The starting design is a 65-residue, three-helix minibinder set against a STAS/SEC14 domain-containing protein from Pseudomonadota. All structures and changes in binding described here are predictions rather than measurements.

Target: MIQVISAPEHVAAFHLAGTVTADDYDKIIPEVEEKLQNHEDIGILADLTGLEDMTGGALARDFQYGLGKLGEMHRFKRAAVISDKQWIKAATEIADKVFPQVEARVFQKDEKDQAMRWVSDIH

Starting design: GPIRRIFENLLESIEDEGMRERMRTAGEETYKIYRKENGIEDEDDEEADNAAWAAVMLVFMIYFL

Backbone model:
């Protein structure tokens, strides 16, 4: 399940909970595209604290969308991830080297307000 | 496993060889970190292998949203 979180107009924010399926991606893609249509640069917030599983279809749909955005990665200025899982923090540090145009940061469960403030503070 | 094959097939669609190899390397490093952090030592555990490759793809999802 994916829910769109209330956020500033230049931020696309989502809560991922339970099992995320390919159909759930129909909620993400329009939201991200609307933000990109209306703003030169955006922030992304992903709250993963409720996430239990993702289907192979969801993973493929996400990856295919992202491959189409590789030429526009500079428009994703900041990415905030909310998770207490240590492997996510370590893995984000690795992936950040692949996408140096995106400033990514991992926040704890009790830091959701800090995450929103940080991801919103883009030029 | 099947999740690894999805990841590998999608990487092959990337025209930029440098980007493809950087993502492959980052994915392999993330796989190892996931297994280490979750105490997964059994090489023949297909369910655990699929979970680790799903974690790899989830990390890239963060940048692709």
């Amino acid at each position: 399940m994916i829910q769109v979180i209330s956020a500033p107009e230049h931020v696309a924010a989502f809560h991922l909970a339970g099992t995320v399926t390919a159909d759930d991606y129909d909620k993400i893609i329009p939201e991200v595209e609307e933000k990109l249509q209306n703003h030169e640069d955006i922030g992304i917030l992903a709250d993963l604290t409720g996430l239990e599983d993702m289907t192979g279809g969801a993973l493929a749909r996400d990856f295919q969308y992202g491959l189409g955005k590789l030429g526009e990665m500079h428009r994703f200025k900041r990415a905030a991830v909310i998770s207490d899982k240590q492997w996510i923090k370590a893995a984000t540090e690795i992936a950040d080297k692949v996408f140096p145009q995106v400033e990514a940061r991992v926040f704890q469960k009790d830091e959701k307000d800090q995450a929103m403030r940080w991801v919103s503070d883009i030029h | 496993g099947p999740i690894r094959r999805i990841f590998e097939n999608l990487l092959e669609s990337i025209e930029d060889e440098g980007m493809r190899e950087r993502m492959r390397t980052a994915g392999e490093e993330t796989y190892k970190i996931y297994r280490k952090e979750n105490g997964i030592e059994d090489e023949d555990d297909e369910e655990a292998d699929n979970a680790a490759w799903a974690a790899v793809m989830l990390v890239f999802m963060i940048y692709f949203l």

The binder's first helix lies against target Ala60 and Phe63, and its second runs past target Trp87, Ala91, Ile94 and Phe99. The third touches both of these helical regions and reaches the target's strands at Leu16, Val81 and Ala104. Each round alters the parent sequence, the best design so far.

## Round 1: Tyr63Ile and Phe64Glu

In the third helix, binder Tyr63 hydrogen-bonds to target Asp96 and the backbone of Thr92, while binder Phe64 rests against target Phe63, Gly66 and Phe99. Replacing both is predicted to be deleterious. The variant cannot be placed reliably, but lost hydrogen bonds and a charge in nonpolar surroundings are both plausible costs.

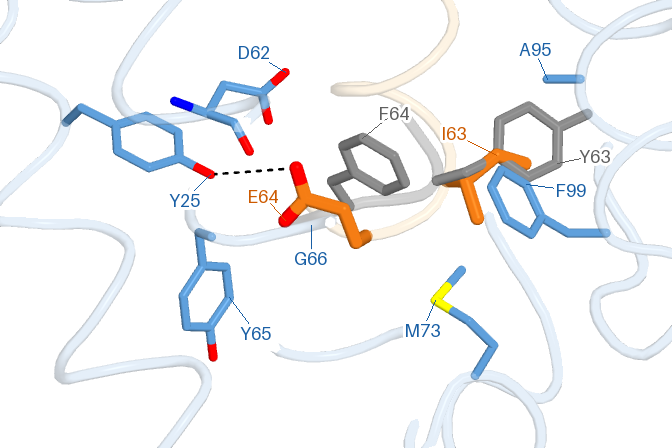
Tyr63Ile and Phe64Glu, with old side chains in gray, new ones in orange, and target residues including Gly66, Ala95 and Phe99 in blue. Only one of the repeated predictions is pictured each time, with dashes for its possible hydrogen bonds; only those that persist from model to model count as bonds in the text.

## Round 2: Ile14Phe and Glu29Val

Ile14, in a binder loop, touches target Leu67, and Glu29, in the second helix, meets target Ile94. The variant is expected to be a much weaker binder. No dependable complex emerges; the ring may crowd the loop, or valine may suit the helix poorly.

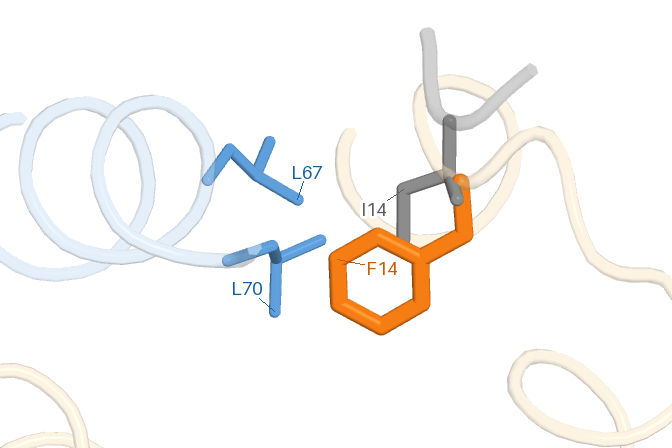
Ile14Phe beside target Leu67 and Leu70.

## Round 3: Ala54Val and Tyr63Leu

In the binder's third helix, Ala54 grazes target Leu59, while Tyr63 supplements its hydrogen bonds by packing against target Ala95, Phe99 and Val102. A weaker binder is expected, with an uncertain binding geometry. Leucine, like isoleucine, lacks tyrosine's ring and hydroxyl, which suggests a cause shared with round 1, although neither round isolates it.

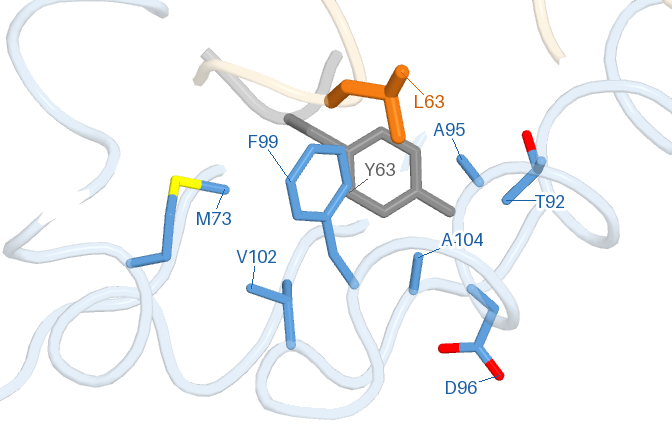
Tyr63Leu among target Thr92, Ala95, Asp96, Phe99 and Val102.

## Round 4: Glu37Tyr

Glu37, late in the binder's second helix, leans on target Trp87. Its replacement is predicted to be beneficial and enters the parent sequence. Tyrosine keeps that contact and adds target Gln86 and Ala90, probably because a broad ring covers this helical surface better than a flexible, charged side chain.

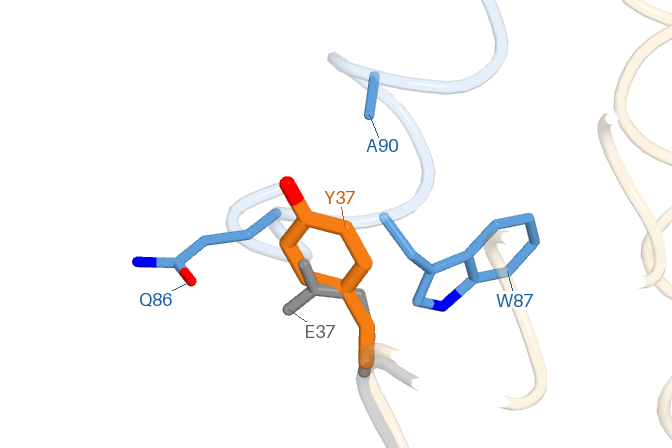
Glu37Tyr with target Gln86, Trp87 and Ala90.

## Round 5: Asn38Phe

The next binder residue, Asn38, only brushes target Trp87. Phenylalanine here is predicted to be strongly deleterious. Without a trustworthy structure the cause is unclear, though there may be no room for another ring beside the tryptophan.

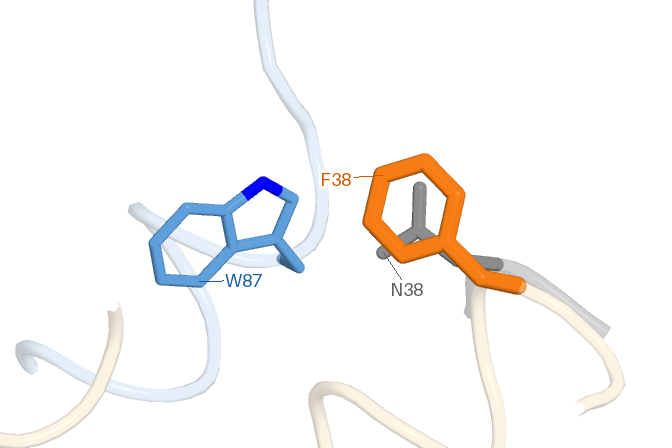
Asn38Phe next to target Trp87.

## Round 6: Phe7Val

Phe7, in the binder's first helix, meets the ring of target Phe63. With valine, the design is expected to be a far weaker binder. Its placement is unresolved, but a short, branched side chain probably cannot reproduce the aromatic packing.

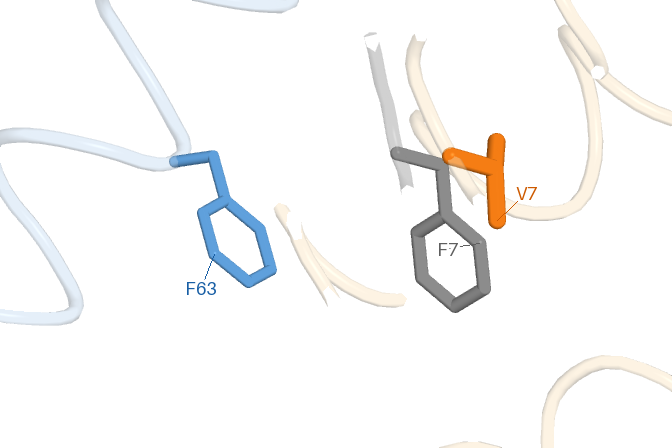
Phe7Val and target Phe63.

## Round 7: Leu11Lys and Glu29His

Binder Leu11 also contacts target Phe63 from the first helix, while binder Glu29 lies against target Ile94. Together the replacements are predicted to be highly deleterious, and yield no reliable complex. Lysine may bring charge into a nonpolar cluster, though histidine could also be responsible.

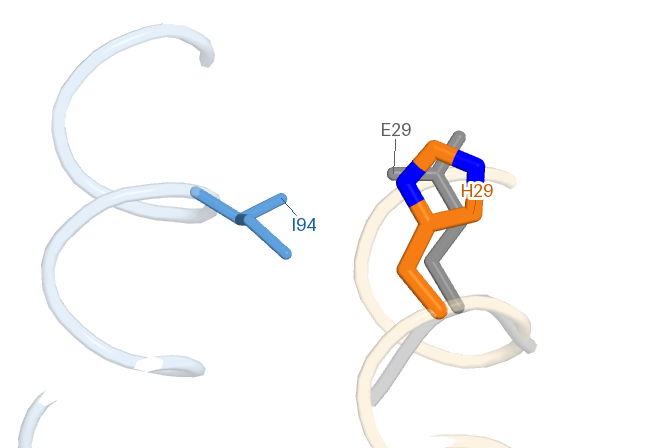
Glu29His beside target Ile94.

## Round 8: Thr30Tyr and Tyr37Leu

On the binder's second helix, Thr30 faces target Ala91, and Tyr37 covers target Gln86, Trp87 and Ala90. This pair is expected to give a much weaker binder. The new contacts cannot be assigned; tyrosine may be too large at position 30, and leucine gives up the ring at 37.

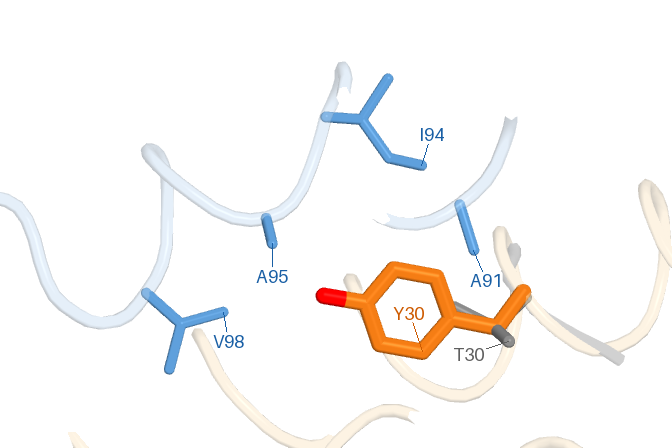
Thr30Tyr with target Ala91, Ile94, Ala95 and Val98.

## Round 9: Tyr37Phe and Phe60Trp

Binder Tyr37 sits on the patch around target Trp87, and Phe60, in the third helix, bridges target Phe63 and Phe99. The combination is predicted to be severely deleterious. No credible arrangement is found, leaving either crowding by the larger indole or loss of the hydroxyl as possible explanations.

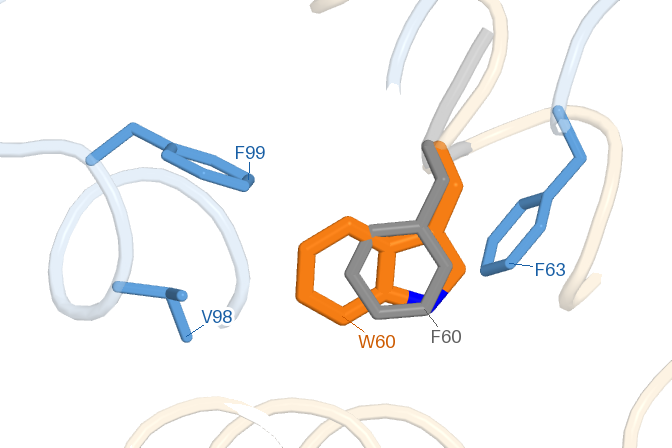
Phe60Trp among target Phe63, Val98 and Phe99.

## Round 10: Ile6Leu and Ser13Gln

In the binder's first helix, Ile6 rests on target Gly56 and Ala60, while Ser13 just reaches target Leu67. The variant is expected to be a stronger binder and becomes the parent sequence. Leucine keeps the same partners, and glutamine only skims target Gln64 and Leu67, so the contacts explain little. Both new residues favor helices more than their predecessors, which may help.

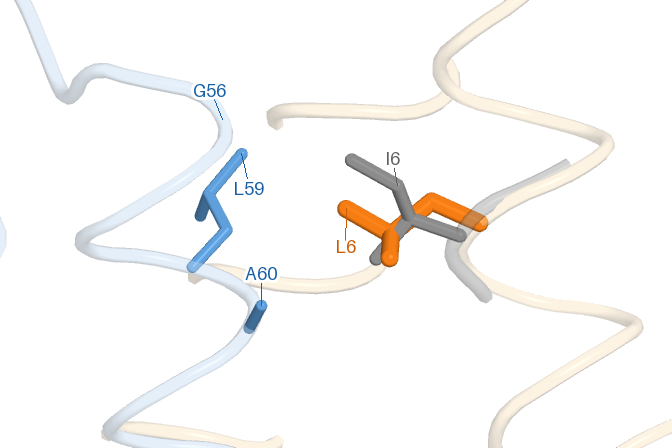
Ile6Leu near target Gly56, Leu59 and Ala60.

## Round 11: Val59Leu

Val59, in the binder's third helix, fits against target Trp87 and Ala91. Lengthening it is predicted to be deleterious. Leucine retains Ala91 but trades Trp87 for Ala95, suggesting that the compact valine better fits the space beside the tryptophan.

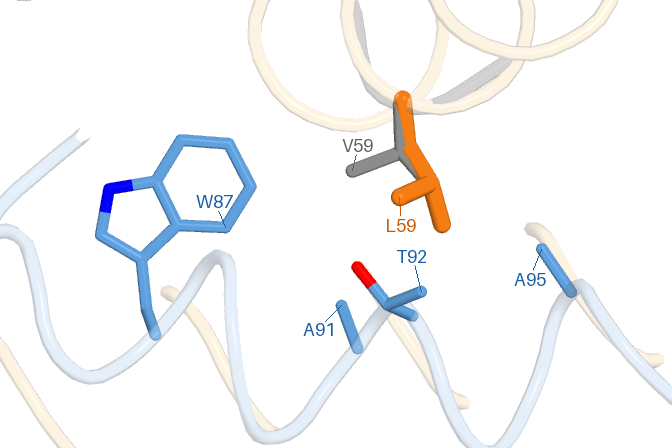
Val59Leu with target Trp87, Ala91, Thr92 and Ala95.

## Round 12: Leu10Ser and Tyr37Phe

Binder Leu10 touches target Phe63 and Gln64 from the first helix, and binder Tyr37 spans target Gln86, Trp87 and Ala90. The pair is predicted to be neutral, so the parent sequence stands. Phenylalanine keeps tyrosine's partners; serine loses target Gln64, while binder Gln13 settles against target Leu67. Unless opposing effects cancel, the hydroxyl at 37 is dispensable, which points to Phe60Trp as the likelier problem in round 9.

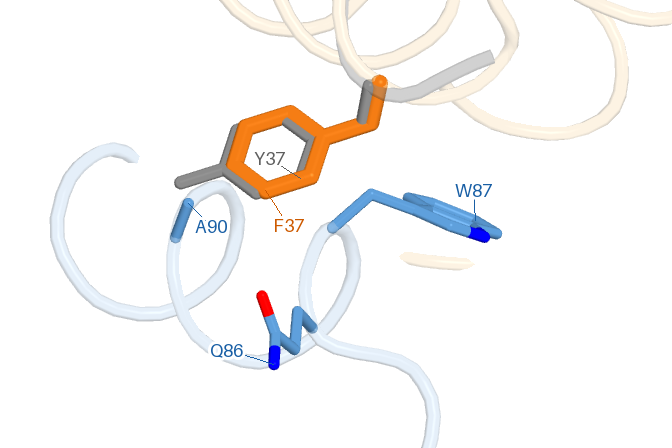
Tyr37Phe beside target Gln86, Trp87 and Ala90.

## Round 13: Met23Leu and Ile33Ala

In the binder's second helix, Met23 contacts target Phe63 and Phe99, and Ile33 covers target Trp87, Ala90 and Ile94. The result is expected to be a weaker binder. Leucine exchanges Phe63 for Val98, and alanine scarcely reaches isoleucine's partners. Elsewhere, binder Ile14 and Phe60 lose packing and Tyr63 loses its hydrogen bond to the target's Asp96 backbone. These losses apparently outweigh a new bond from the binder's Met61 backbone to target Asp62.

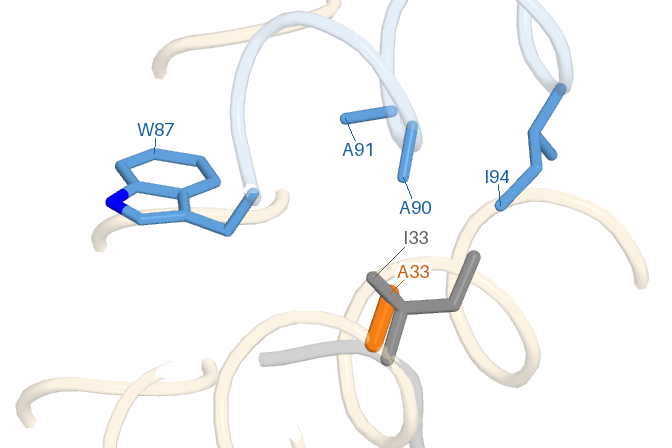
Ile33Ala with target Trp87, Ala90, Ala91 and Ile94.

## Round 14: Arg22Val and Ile33His

On the same binder helix, Arg22 makes glancing contact with target Val98, while Ile33 occupies the surface between target Trp87 and Ile94. These replacements are predicted to be strongly deleterious. The bound geometry is uncertain, but polar histidine may suit that surface poorly, and valine may destabilize the helix.

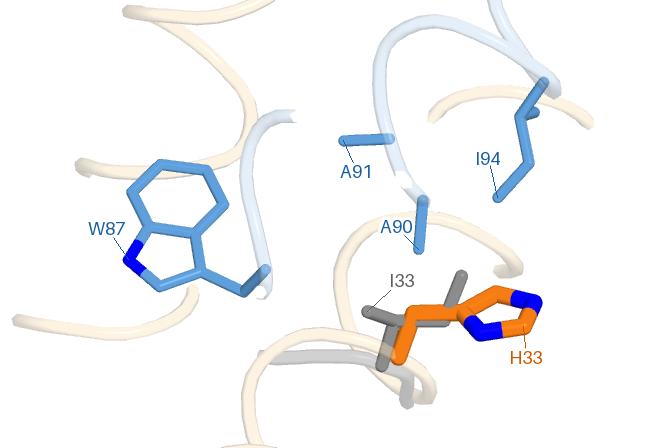
Ile33His near target Trp87, Ala90 and Ile94.

## Round 15: Ala55His

Ala55, in the binder's third helix, abuts target Trp87. Histidine is expected to make the design a weaker binder. It still touches the tryptophan, but binder Leu58 no longer does, and binder Thr30 loses target Ala91. The extra bulk seems to disturb neighboring packing.

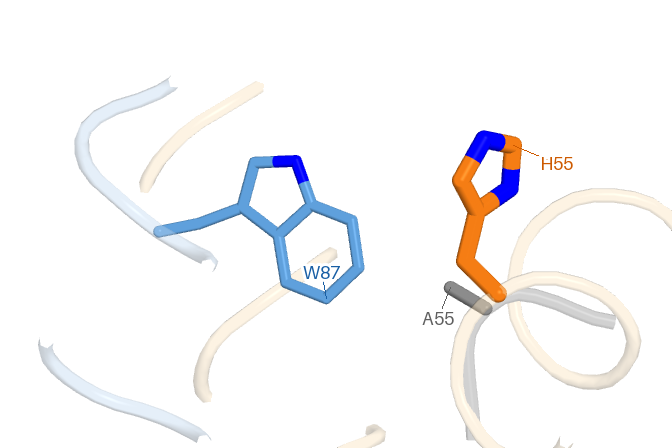
Ala55His next to target Trp87.

## Round 16: Thr30Ile and Ile33Leu

Binder Thr30 touches target Ala91, and Ile33, a helical turn away, meets target Trp87, Ala90 and Ile94. The pair is predicted to be beneficial and is carried forward. Ile30 contacts both Ala91 and Ile94, while Leu33 keeps Trp87 and Ala90; binder Gln13 also gains packing against target Leu67. A moderately larger nonpolar residue at 30 may fit where tyrosine would crowd, although neither replacement is tested alone.

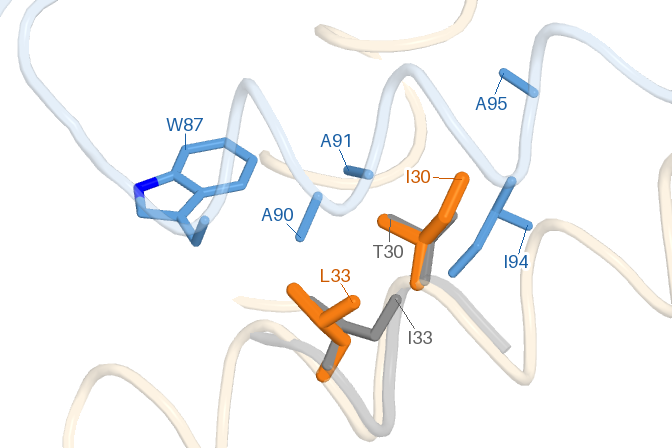
Thr30Ile and Ile33Leu with target Trp87, Ala90, Ala91 and Ile94.

## What the target favors

The best design combines Ile6Leu, Ser13Gln, Thr30Ile, Ile33Leu and Glu37Tyr. Its interface is modelled with confidence, and it is expected to be a much stronger binder than the starting design.

Final design: GPIRRLFENLLEQIEDEGMRERMRTAGEEIYKLYRKYNGIEDEDDEEADNAAWAAVMLVFMIYFL

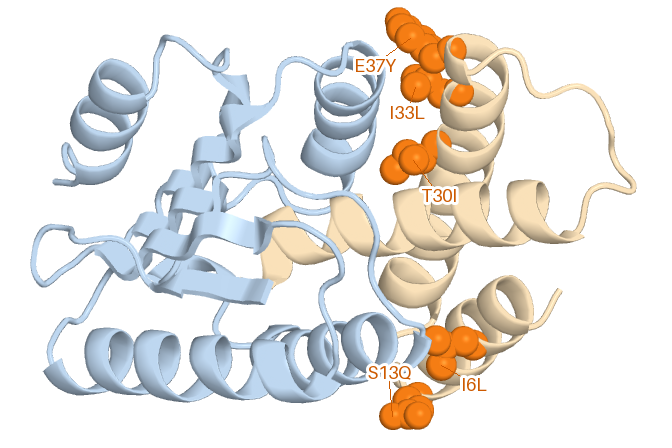
The final complex, with the target pale blue, the binder pale orange, and side chains that differ from the start as orange spheres.

The predictions favor a largely nonpolar interface with closely matched side-chain sizes. Around target Phe63 and Phe99, they support keeping binder Phe7 and, on the less direct evidence of paired replacements, Leu11, Met23, Phe60 and Phe64. Binder Tyr63 appears worth retaining for both its packing and its hydrogen bonds. Along the target helix bearing Trp87, the binder does best with an aromatic ring at 37, medium aliphatic residues at 30 and 33, and the compact Ala55 and Val59. In its first helix, the helix-favoring pair Leu6 and Gln13 is preferred.

The predictions discourage shrinking binder position 7 or adding bulk at 38, 55 and 59. More tentatively, they argue against oversized rings at 30 and 60, a tiny or polar residue at 33, and charge at 11 or 64.